# Mutations in a minibinder against a DUF1877 domain-containing protein

Target, DUF1877 domain-containing protein: MSMIGEYARLTPAELDRAVRDPDWVQEFVNELIEAELDEKPDVPQARCHDVDKAWHALDFLLRRITFPVDIIHGEKDLPQAEDWGYGPPRYLTPERVRVAAEALAITPHHALTEDVSPADLAEADIYPNVIWERGESLDYVTGHYQELVPFFQAAARAGDAMLIWLD

Starting binder: VASAADDLFAEFRRLLRRLRRAIRLRARLRKKGNKKGGKRSADVREIYRELFRLYRKFGSNDEARRRFASELDLFFLYI

A model of the two together, with the target as the first chain:
């Protein structure tokens, strides 16, 4: 069962419209992803991102250290939104994105995995459990964490909100 | 400060992200009968060529090669 953790940066105006018209934002995000496939923006300009299948491991590790913002699932429901794969999208306000970026800046990736092994993830039944049961390196997870940091920093600098979903 | 290996894996992940997007967009365009589906097939082929080029940069480094294979395996899991 393929479950991909997806992100899209929205300006405050785009978030406001997304709350009122979730069908619009679904199409808008699809078009944004298509445009970025062609434009290949650098990290500061990229508005779309994903952490592949690392979302559950990241959620587990971030909760373990009491990370202050839910950057994996988002904090607010997008009202009336349809299912975008594995549930409707959720979001972070620009203020929560800024808080998240500040917390990421002071949280090195090795703090997430200190005293943690793949066996601990397997025991916690973290998706995809088959890879943790076989002893897959946590480098996969920390690699995605390291890329997520500058993505959130760019969003915070721009004053963006963050739309988050599993696809 | 990221290592040279970390930089290669970051580039690799960016290519995989683009690959997933190209494959998914191609599928949507084909359902609509949109002629731009052919452009996305060319994109997919180009991204595979770039992934192979990155693989060659790992050379005979056994640890890097195992990590590369793991990233690929994880990407294609459940596809």
């Amino acid at each position: 069962m393929s479950m991909i953790g997806e992100y899209a940066r929205l300006t405050p105006a785009e978030l406001d419209r997304a709350v009122r018209d979730p069908d619009w934002v679904q199409e808008f995000v699809n078009e944004l992803i298509e445009a970025e496939l062609d434009e290949k923006p650098d990290v500061p300009q990229a508005r779309c991102h994903d952490v592949d299948k690392a979302w559950h491991a990241l959620d587990f590790l971030l909760r373990r250290i009491t990370f202050p913002v839910d950057i994996i699932h988002g904090e607010k429901d997008l009202p009336q939104a349809e299912d975008w794969g594995y549930g409707p999208p959720r979001y972070l306000t620009p203020e929560r994105v800024r808080v998240a970026a500040e917390a990421l800046a002071i949280t090195p990736h090795h703090a997430l995995t200190e005293d943690v092994s793949p066996a601990d993830l397997a025991e916690a039944d973290i998706y995809p459990n088959v890879i943790w049961e076989r002893g897959e390196s946590l480098d996969y997870v920390t690699g995605h964490y390291q890329e997520l940091v500058p993505f959130f920093q760019a969003a915070a600098r721009a004053g963006d909100a963050m739309l988050i979903w599993l696809d | 400060v990221a290592s040279a290996a970390d930089d290669l894996f970051a580039e690799f992940r960016r290519l995989l992200r683009r690959l997933r997007r190209a494959i998914r967009l191609r599928a949507r365009l084909r359902k609509k009968g949109n002629k731009k589906g052919g452009k996305r097939s060319a994109d997919v082929r180009e991204i595979y060529r770039e992934l192979f080029r990155l693989y060659r940069k790992f050379g005979s480094n056994d640890e890097a090669r195992r990590r590369f294979a793991s990233e690929l395996d994880l990407f294609f899991l459940y596809i």

All structures and mutation effects were inferred from computational predictions, not measured.

1. Benchmarked against the starting design, the R18K/L25M/L74V variant ranked about equally for predicted binding. On binder helix 3, the smaller V74 kept leucine's contacts with target I131, E136 and Y140, along with its backbone hydrogen bond to target K53. On helix 1, M25 lay against target E34 as leucine had, and K18 eased away from the like-charged target K40. Binder R24 and E71 picked up packing contacts, but there was no net benefit, and the starting design remained the running best.

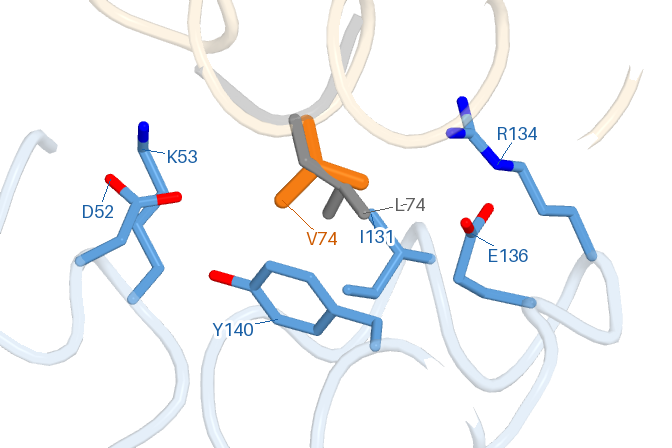
L74V near target K53, I131, E136 and Y140, with the old side chain in gray, the new one in orange and target residues in blue. Throughout, dashed lines are the polar contacts of just the one model drawn; some don't hold up in repeat predictions, and the text doesn't count them.

2. The R13K/K39L/L77D variant's predicted affinity sank far below that of the running best. Binder R13 had rested on target G143, H144 and E147 and formed a salt bridge with E147, which lysine only grazed. Binder L39 exchanged a salt bridge with target D38 for contact with target L37. In the binder's terminal loop, D77 paired with target R134 but gave up leucine's hold on target K53 and P128. Any of these losses could have contributed, and the mutations were dropped.

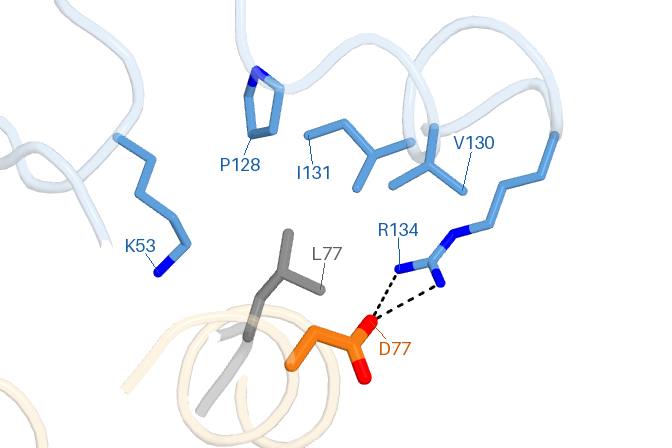
L77D with target K53, P128, V130, I131 and R134.

3. For L74R, the predicted binding verdict was strongly unfavorable. The arginine still touched target I131 and Y140 and added a salt bridge with target E136, but binder S70 lost its hydrogen bond to that glutamate, and binder R13 lost contact with target H144. A long, charged side chain probably suited the largely nonpolar surface of I131 and Y140 poorly, even with an acid nearby. Leucine stayed.

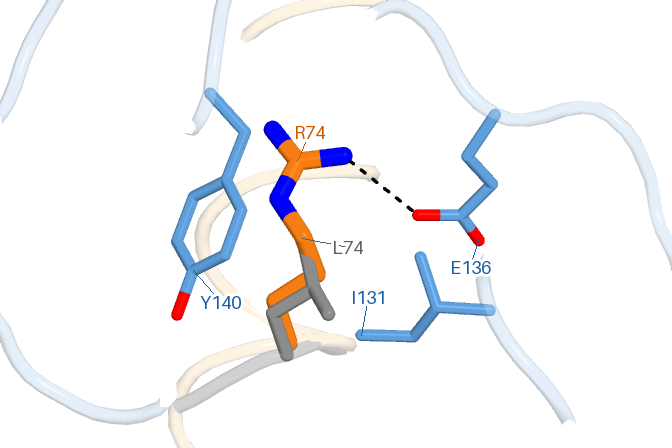
L74R beside target I131, E136 and Y140.

4. L74I in the binder strengthened predicted binding to the target. Isoleucine had the same partners as leucine, packing against target I131, E136 and Y140 and keeping the backbone hydrogen bond to target K53, so the contacts alone did not explain the gain. Its branch closer to the backbone may have fitted this patch better while preserving leucine's nonpolar bulk. This variant became the running best.

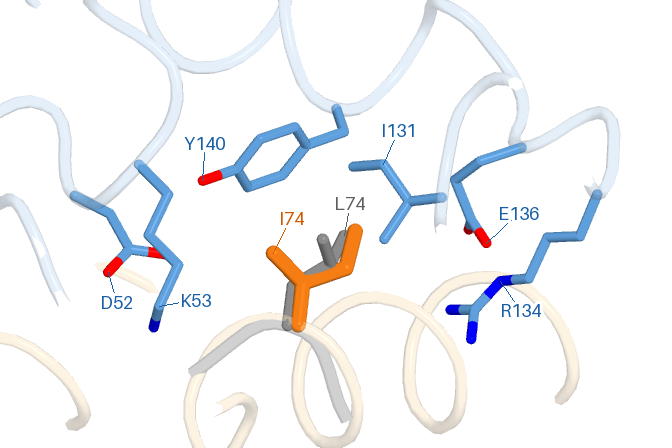
L74I among target K53, I131, R134, E136 and Y140.

5. Compared with the running best, the K39N/F76L/Y78H variant ranked lower for predicted binding. Binder Y78 had spanned target M1, S2, Y127 and P128, whereas the smaller histidine reached only the first two. Binder N39 lost the salt bridge to target D38, L76 lost a glancing contact with target K53, and binder R40 came away from target L37. Reduced aromatic packing and the missing charge pair were both plausible causes. None of the mutations was kept.

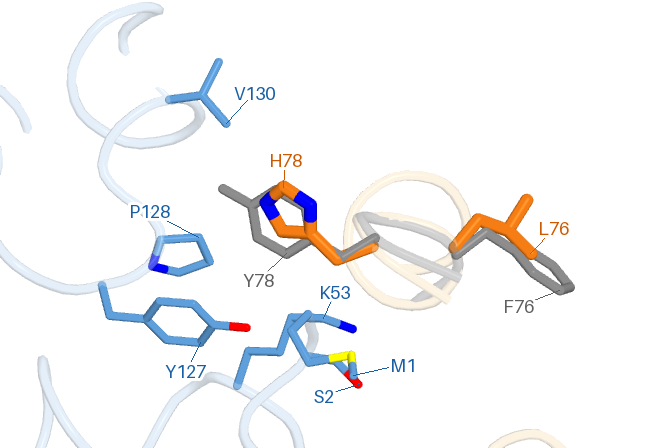
Y78H and F76L with target M1, S2, K53, Y127 and P128.

6. The L25V/A69Q/I79Q variant's computed affinity rose above that of the running best. On binder helix 1, V25 kept the contact with target E34 and added target L37, a natural partner for a nonpolar side chain. Binder positions 69 and 79 had no lasting target contact before or after. Elsewhere, binder R21 reached target L37, binder K36 paired with target E34, and binder I74 settled against target K53. Although V25 was the only mutation at the interface, its effect was not isolated. All three were carried forward.

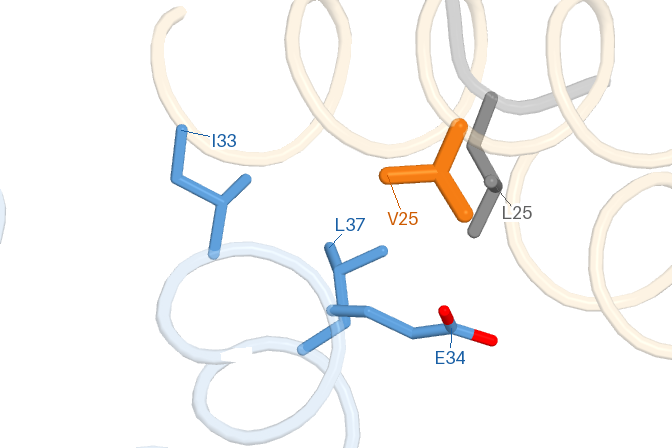
L25V beside target I33, E34 and L37.

7. For K36L/S70R/L77D, the modelled binding verdict was unfavorable. Binder R70 formed a salt bridge with target E136, while L36 lost the one with target E34. Binder D77 made a backbone hydrogen bond to target K53 but lacked leucine's packing against target K53, P128 and V130, and neighboring Y78 slipped off target S2. Both variants containing L77D had now fallen behind, suggesting a preference for a nonpolar residue there, though other mutations accompanied it each time. The running best was unchanged.

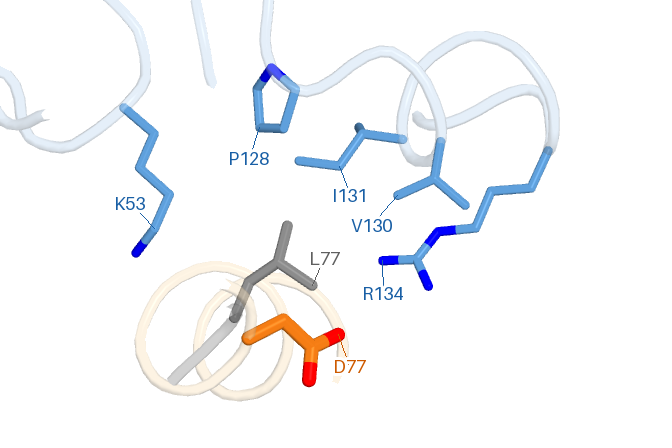
L77D near target K53, P128, V130 and R134.

8. R13D/R40K/Y78M in the binder greatly weakened predicted binding. The variant could not be placed reliably on the target, so its new contacts were unknown. Previously, binder R13 had paired with target E147, binder R40 with target E34 and D38, and binder Y78 had covered the patch around target Y127 and P128. An aspartate facing E147 would be expected to repel it, but the loss could not be assigned to one mutation. All three were discarded.

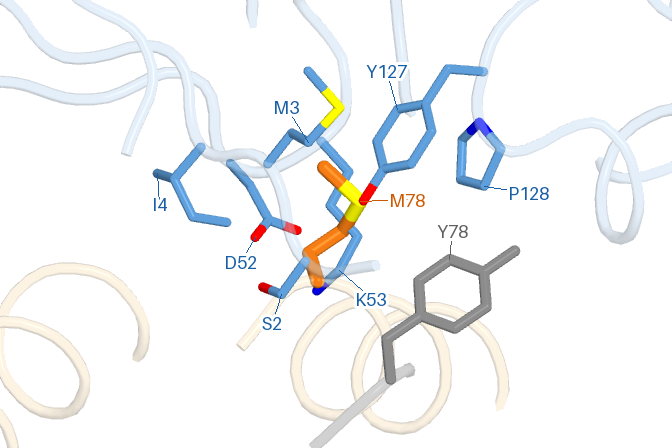
Y78M, with the variant laid onto the earlier design's pose, near target S2, K53, Y127 and P128.

9. Set against the running best, the R40Y variant ranked about equally for predicted binding. On binder helix 2, arginine had formed salt bridges with target E34 and D38 while leaning on target L37. Tyrosine kept the L37 contact and hydrogen-bonded to D38. The positive charge therefore seemed dispensable when another large side chain supplied packing and a polar group. Binder R40 was retained.

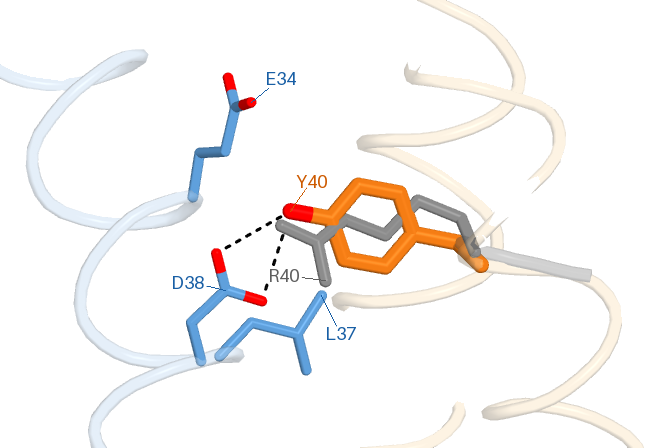
R40Y with target E34, L37 and D38.

10. The R14S variant's expected affinity stayed roughly level with the running best. Neither arginine nor serine made a steady target contact from this helix 1 position, which probably explained why removing a long, charged side chain right beside binder R13 mattered so little. The mutation was not adopted.

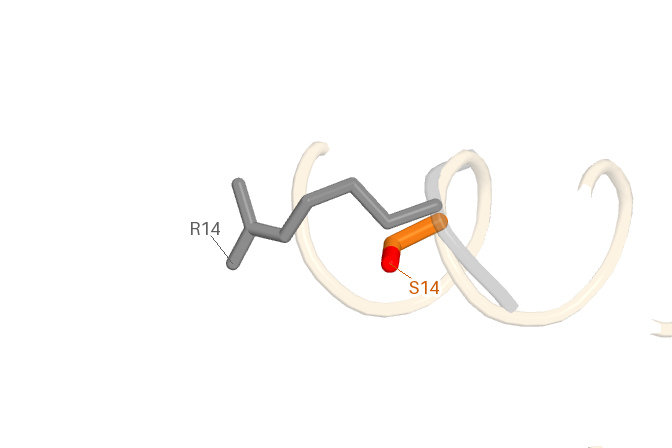
R14S, with no target residue close enough to be drawn.

11. For R18E, the predicted binding verdict was neutral. Binder R18 sat against the like-charged target K40, so reversing its charge could in principle have helped. However, glutamate only brushed target L37 and K40 and formed no salt bridge. Binder R17 also lost its packing against target H49, and binder K36 its pairing with target E34. Any relief of repulsion may have been small or offset, and R18 stayed.

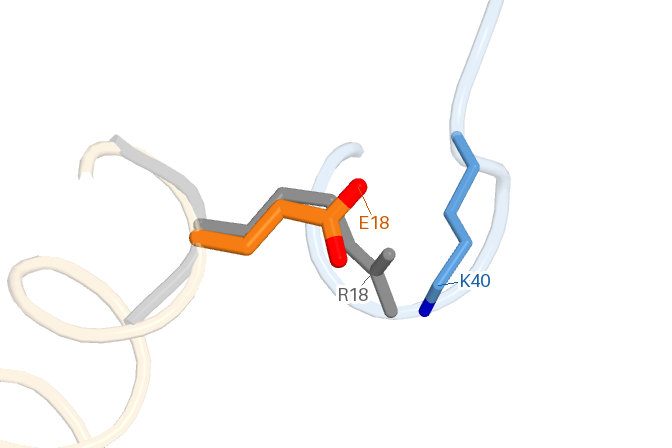
R18E beside target K40.

12. R24P in the binder weakened modelled binding to the target. Arginine had formed salt bridges with target E6 and D167 and a hydrogen bond to the D167 backbone, all of which proline lost. Binder R26 took up a salt bridge with D167, but binder V25 separated from target E34 and L37. Proline lacks the backbone NH needed for helical hydrogen bonding, so it may have distorted helix 1 as well as removing a useful charge. It was not kept.

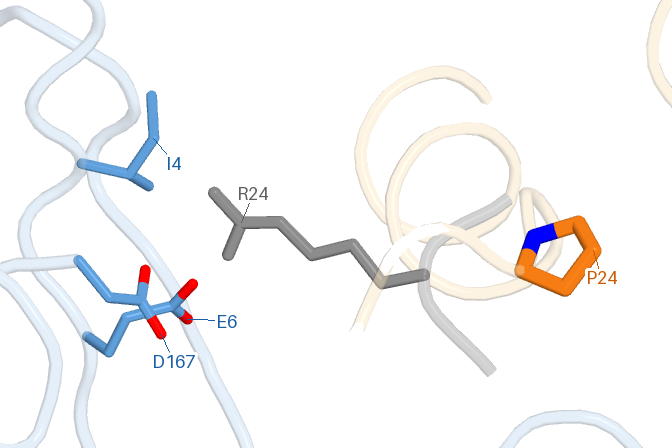
R24P near target I4, E6 and D167.

13. Benchmarked against the running best, the R21A/R24K/S70Q variant ranked higher for predicted binding. Binder Q70 kept serine's hydrogen bond to target E136 and, with its longer reach, bonded to the backbone of target S137 and lay against target Y140. Binder K24 preserved the salt bridges to target E6 and D167. Binder A21 retained target L37 but gave up target I33, C48 and H49. Nearby, target D50 lost its polar bonds to binder R17 and gained packing from binder R20, while binder A10 met target E147. The mutations were not tested separately, and together they formed the new running best.

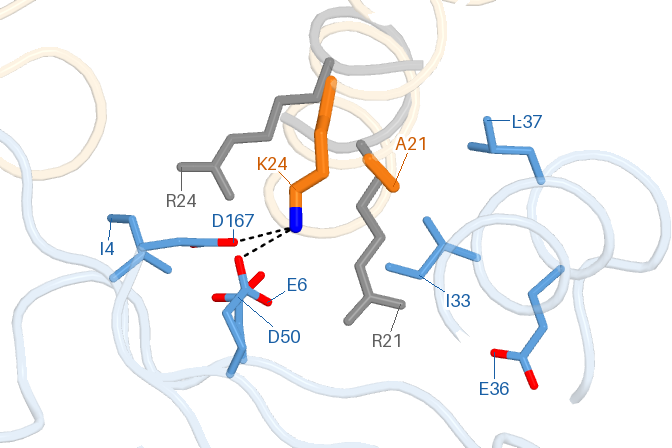
R21A and R24K with target E6, I33, L37, D50 and D167.

14. The Q70E/I74E/Q79I variant's predicted affinity fell far below that of the running best. Binder E70 lost glutamine's hydrogen bonds and placed a negative charge beside target E136. Binder E74 still touched target I131 and paired with target R134, but lost target K53 and Y140. Binder position 79 remained out of contact. As with L74R, a new salt bridge accompanied a large decline, consistent with a need for nonpolar character at position 74, although repulsion at position 70 may have contributed. The variant was set aside.

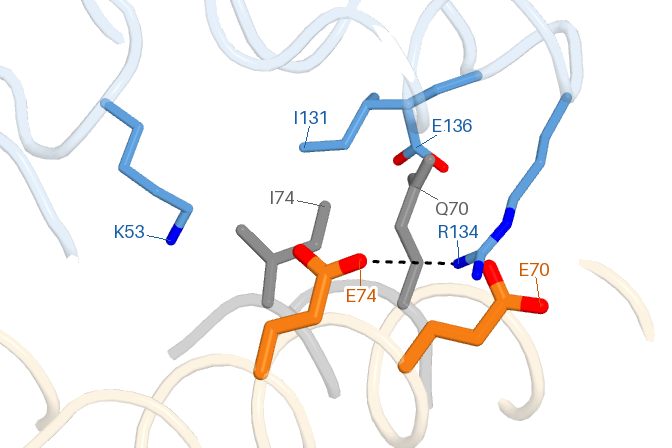
I74E and Q70E, with the old binder laid onto the new pose, near target K53, I131, R134 and E136.

15. For F68L/Q70S/E71L, the computed binding verdict was neutral. Returning binder position 70 to serine kept the hydrogen bond to target E136 but removed the contacts with target S137 and Y140. Meanwhile, binder L71 packed against Y140, which glutamate had scarcely reached, and binder R67 gained a salt bridge with target D139. Binder position 68 stayed off the interface. Gains and losses along helix 3 may have cancelled, and the running best stood.

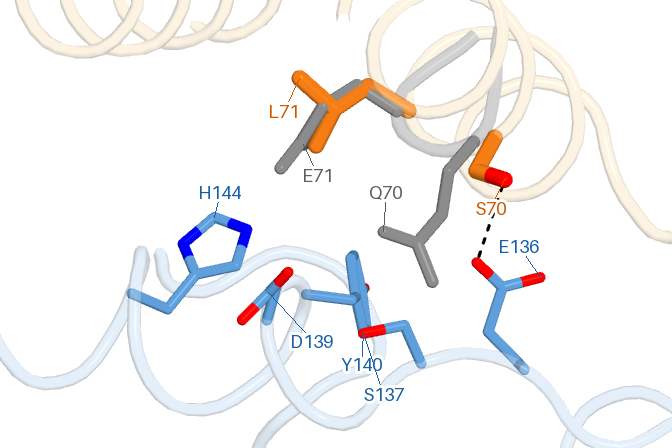
Q70S and E71L with target E136, S137, D139, Y140 and H144.

16. R20I in the binder sharply weakened predicted binding, leaving no dependable bound arrangement. On helix 1, arginine had lain against target I4 and formed salt bridges with target D50 and D52. Isoleucine could offer nonpolar contact but neither the reach nor the charge to engage those aspartates. Because this was a single mutation, it pointed to binder R20 as an anchor, and arginine was retained.

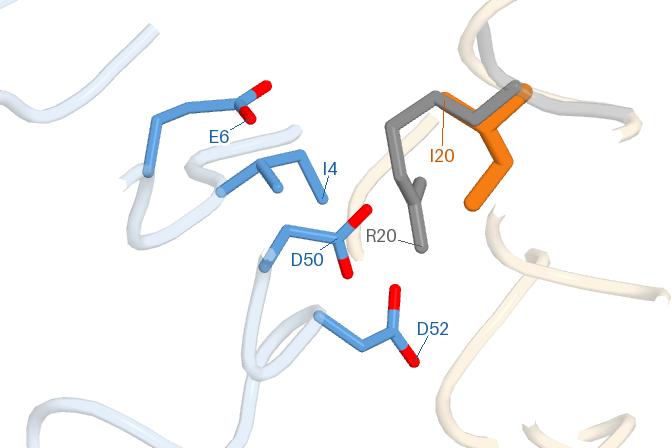
R20I, with the variant laid onto the earlier design's pose, near target I4, E6, D50 and D52.

The best design overall was variant 13, which carried R21A/R24K/L25V/A69Q/S70Q/L74I/I79Q relative to the start. It ranked far above the starting design for predicted binding, and its interface was modelled with confidence.

Final binder: VASAADDLFAEFRRLLRRLRAAIKVRARLRKKGNKKGGKRSADVREIYRELFRLYRKFGSNDEARRRFQQELDIFFLYQ

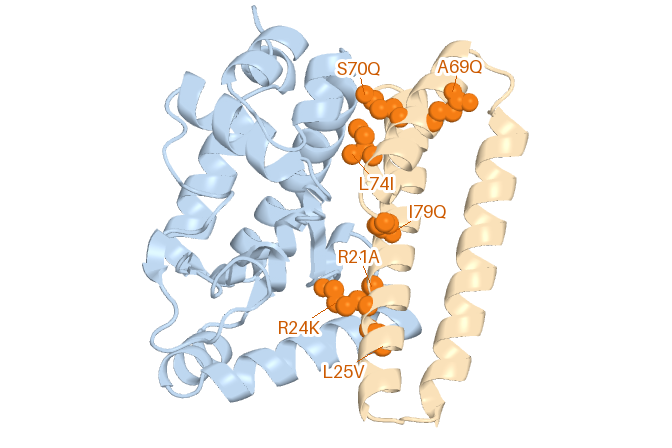
The whole final complex, with the target in pale blue, the binder in pale orange and side chains that differ from the start as orange spheres.

The predictions favored a binder that presented positive charges from helix 1 to the target's acidic surface. The clearest case was binder R20 against target D50 and D52. Arginine or lysine at binder position 24 served target E6 and D167, while binder R13 and R17 paired with target E147, although R13 was changed only in combinations and R17 never. Small nonpolar residues at binder positions 21, 22 and 25 covered target L37.

At the binder's other end, the predictions favored nonpolar packing and neutral hydrogen bonding. Isoleucine was the best residue tried at position 74, against target I131 and Y140. Combined mutations gave less direct support for leucine at 77 against target K53, P128 and V130, tyrosine at 78 against target Y127 and P128, and glutamine or serine at 70 beside target E136. Binder positions 14, 18 and 40 tolerated R14S, R18E and R40Y. The changes to avoid for predicted binding were a charge of either sign at 74, loss of arginine at 20, proline at 24 and, less certainly, acids at 13, 70 or 77.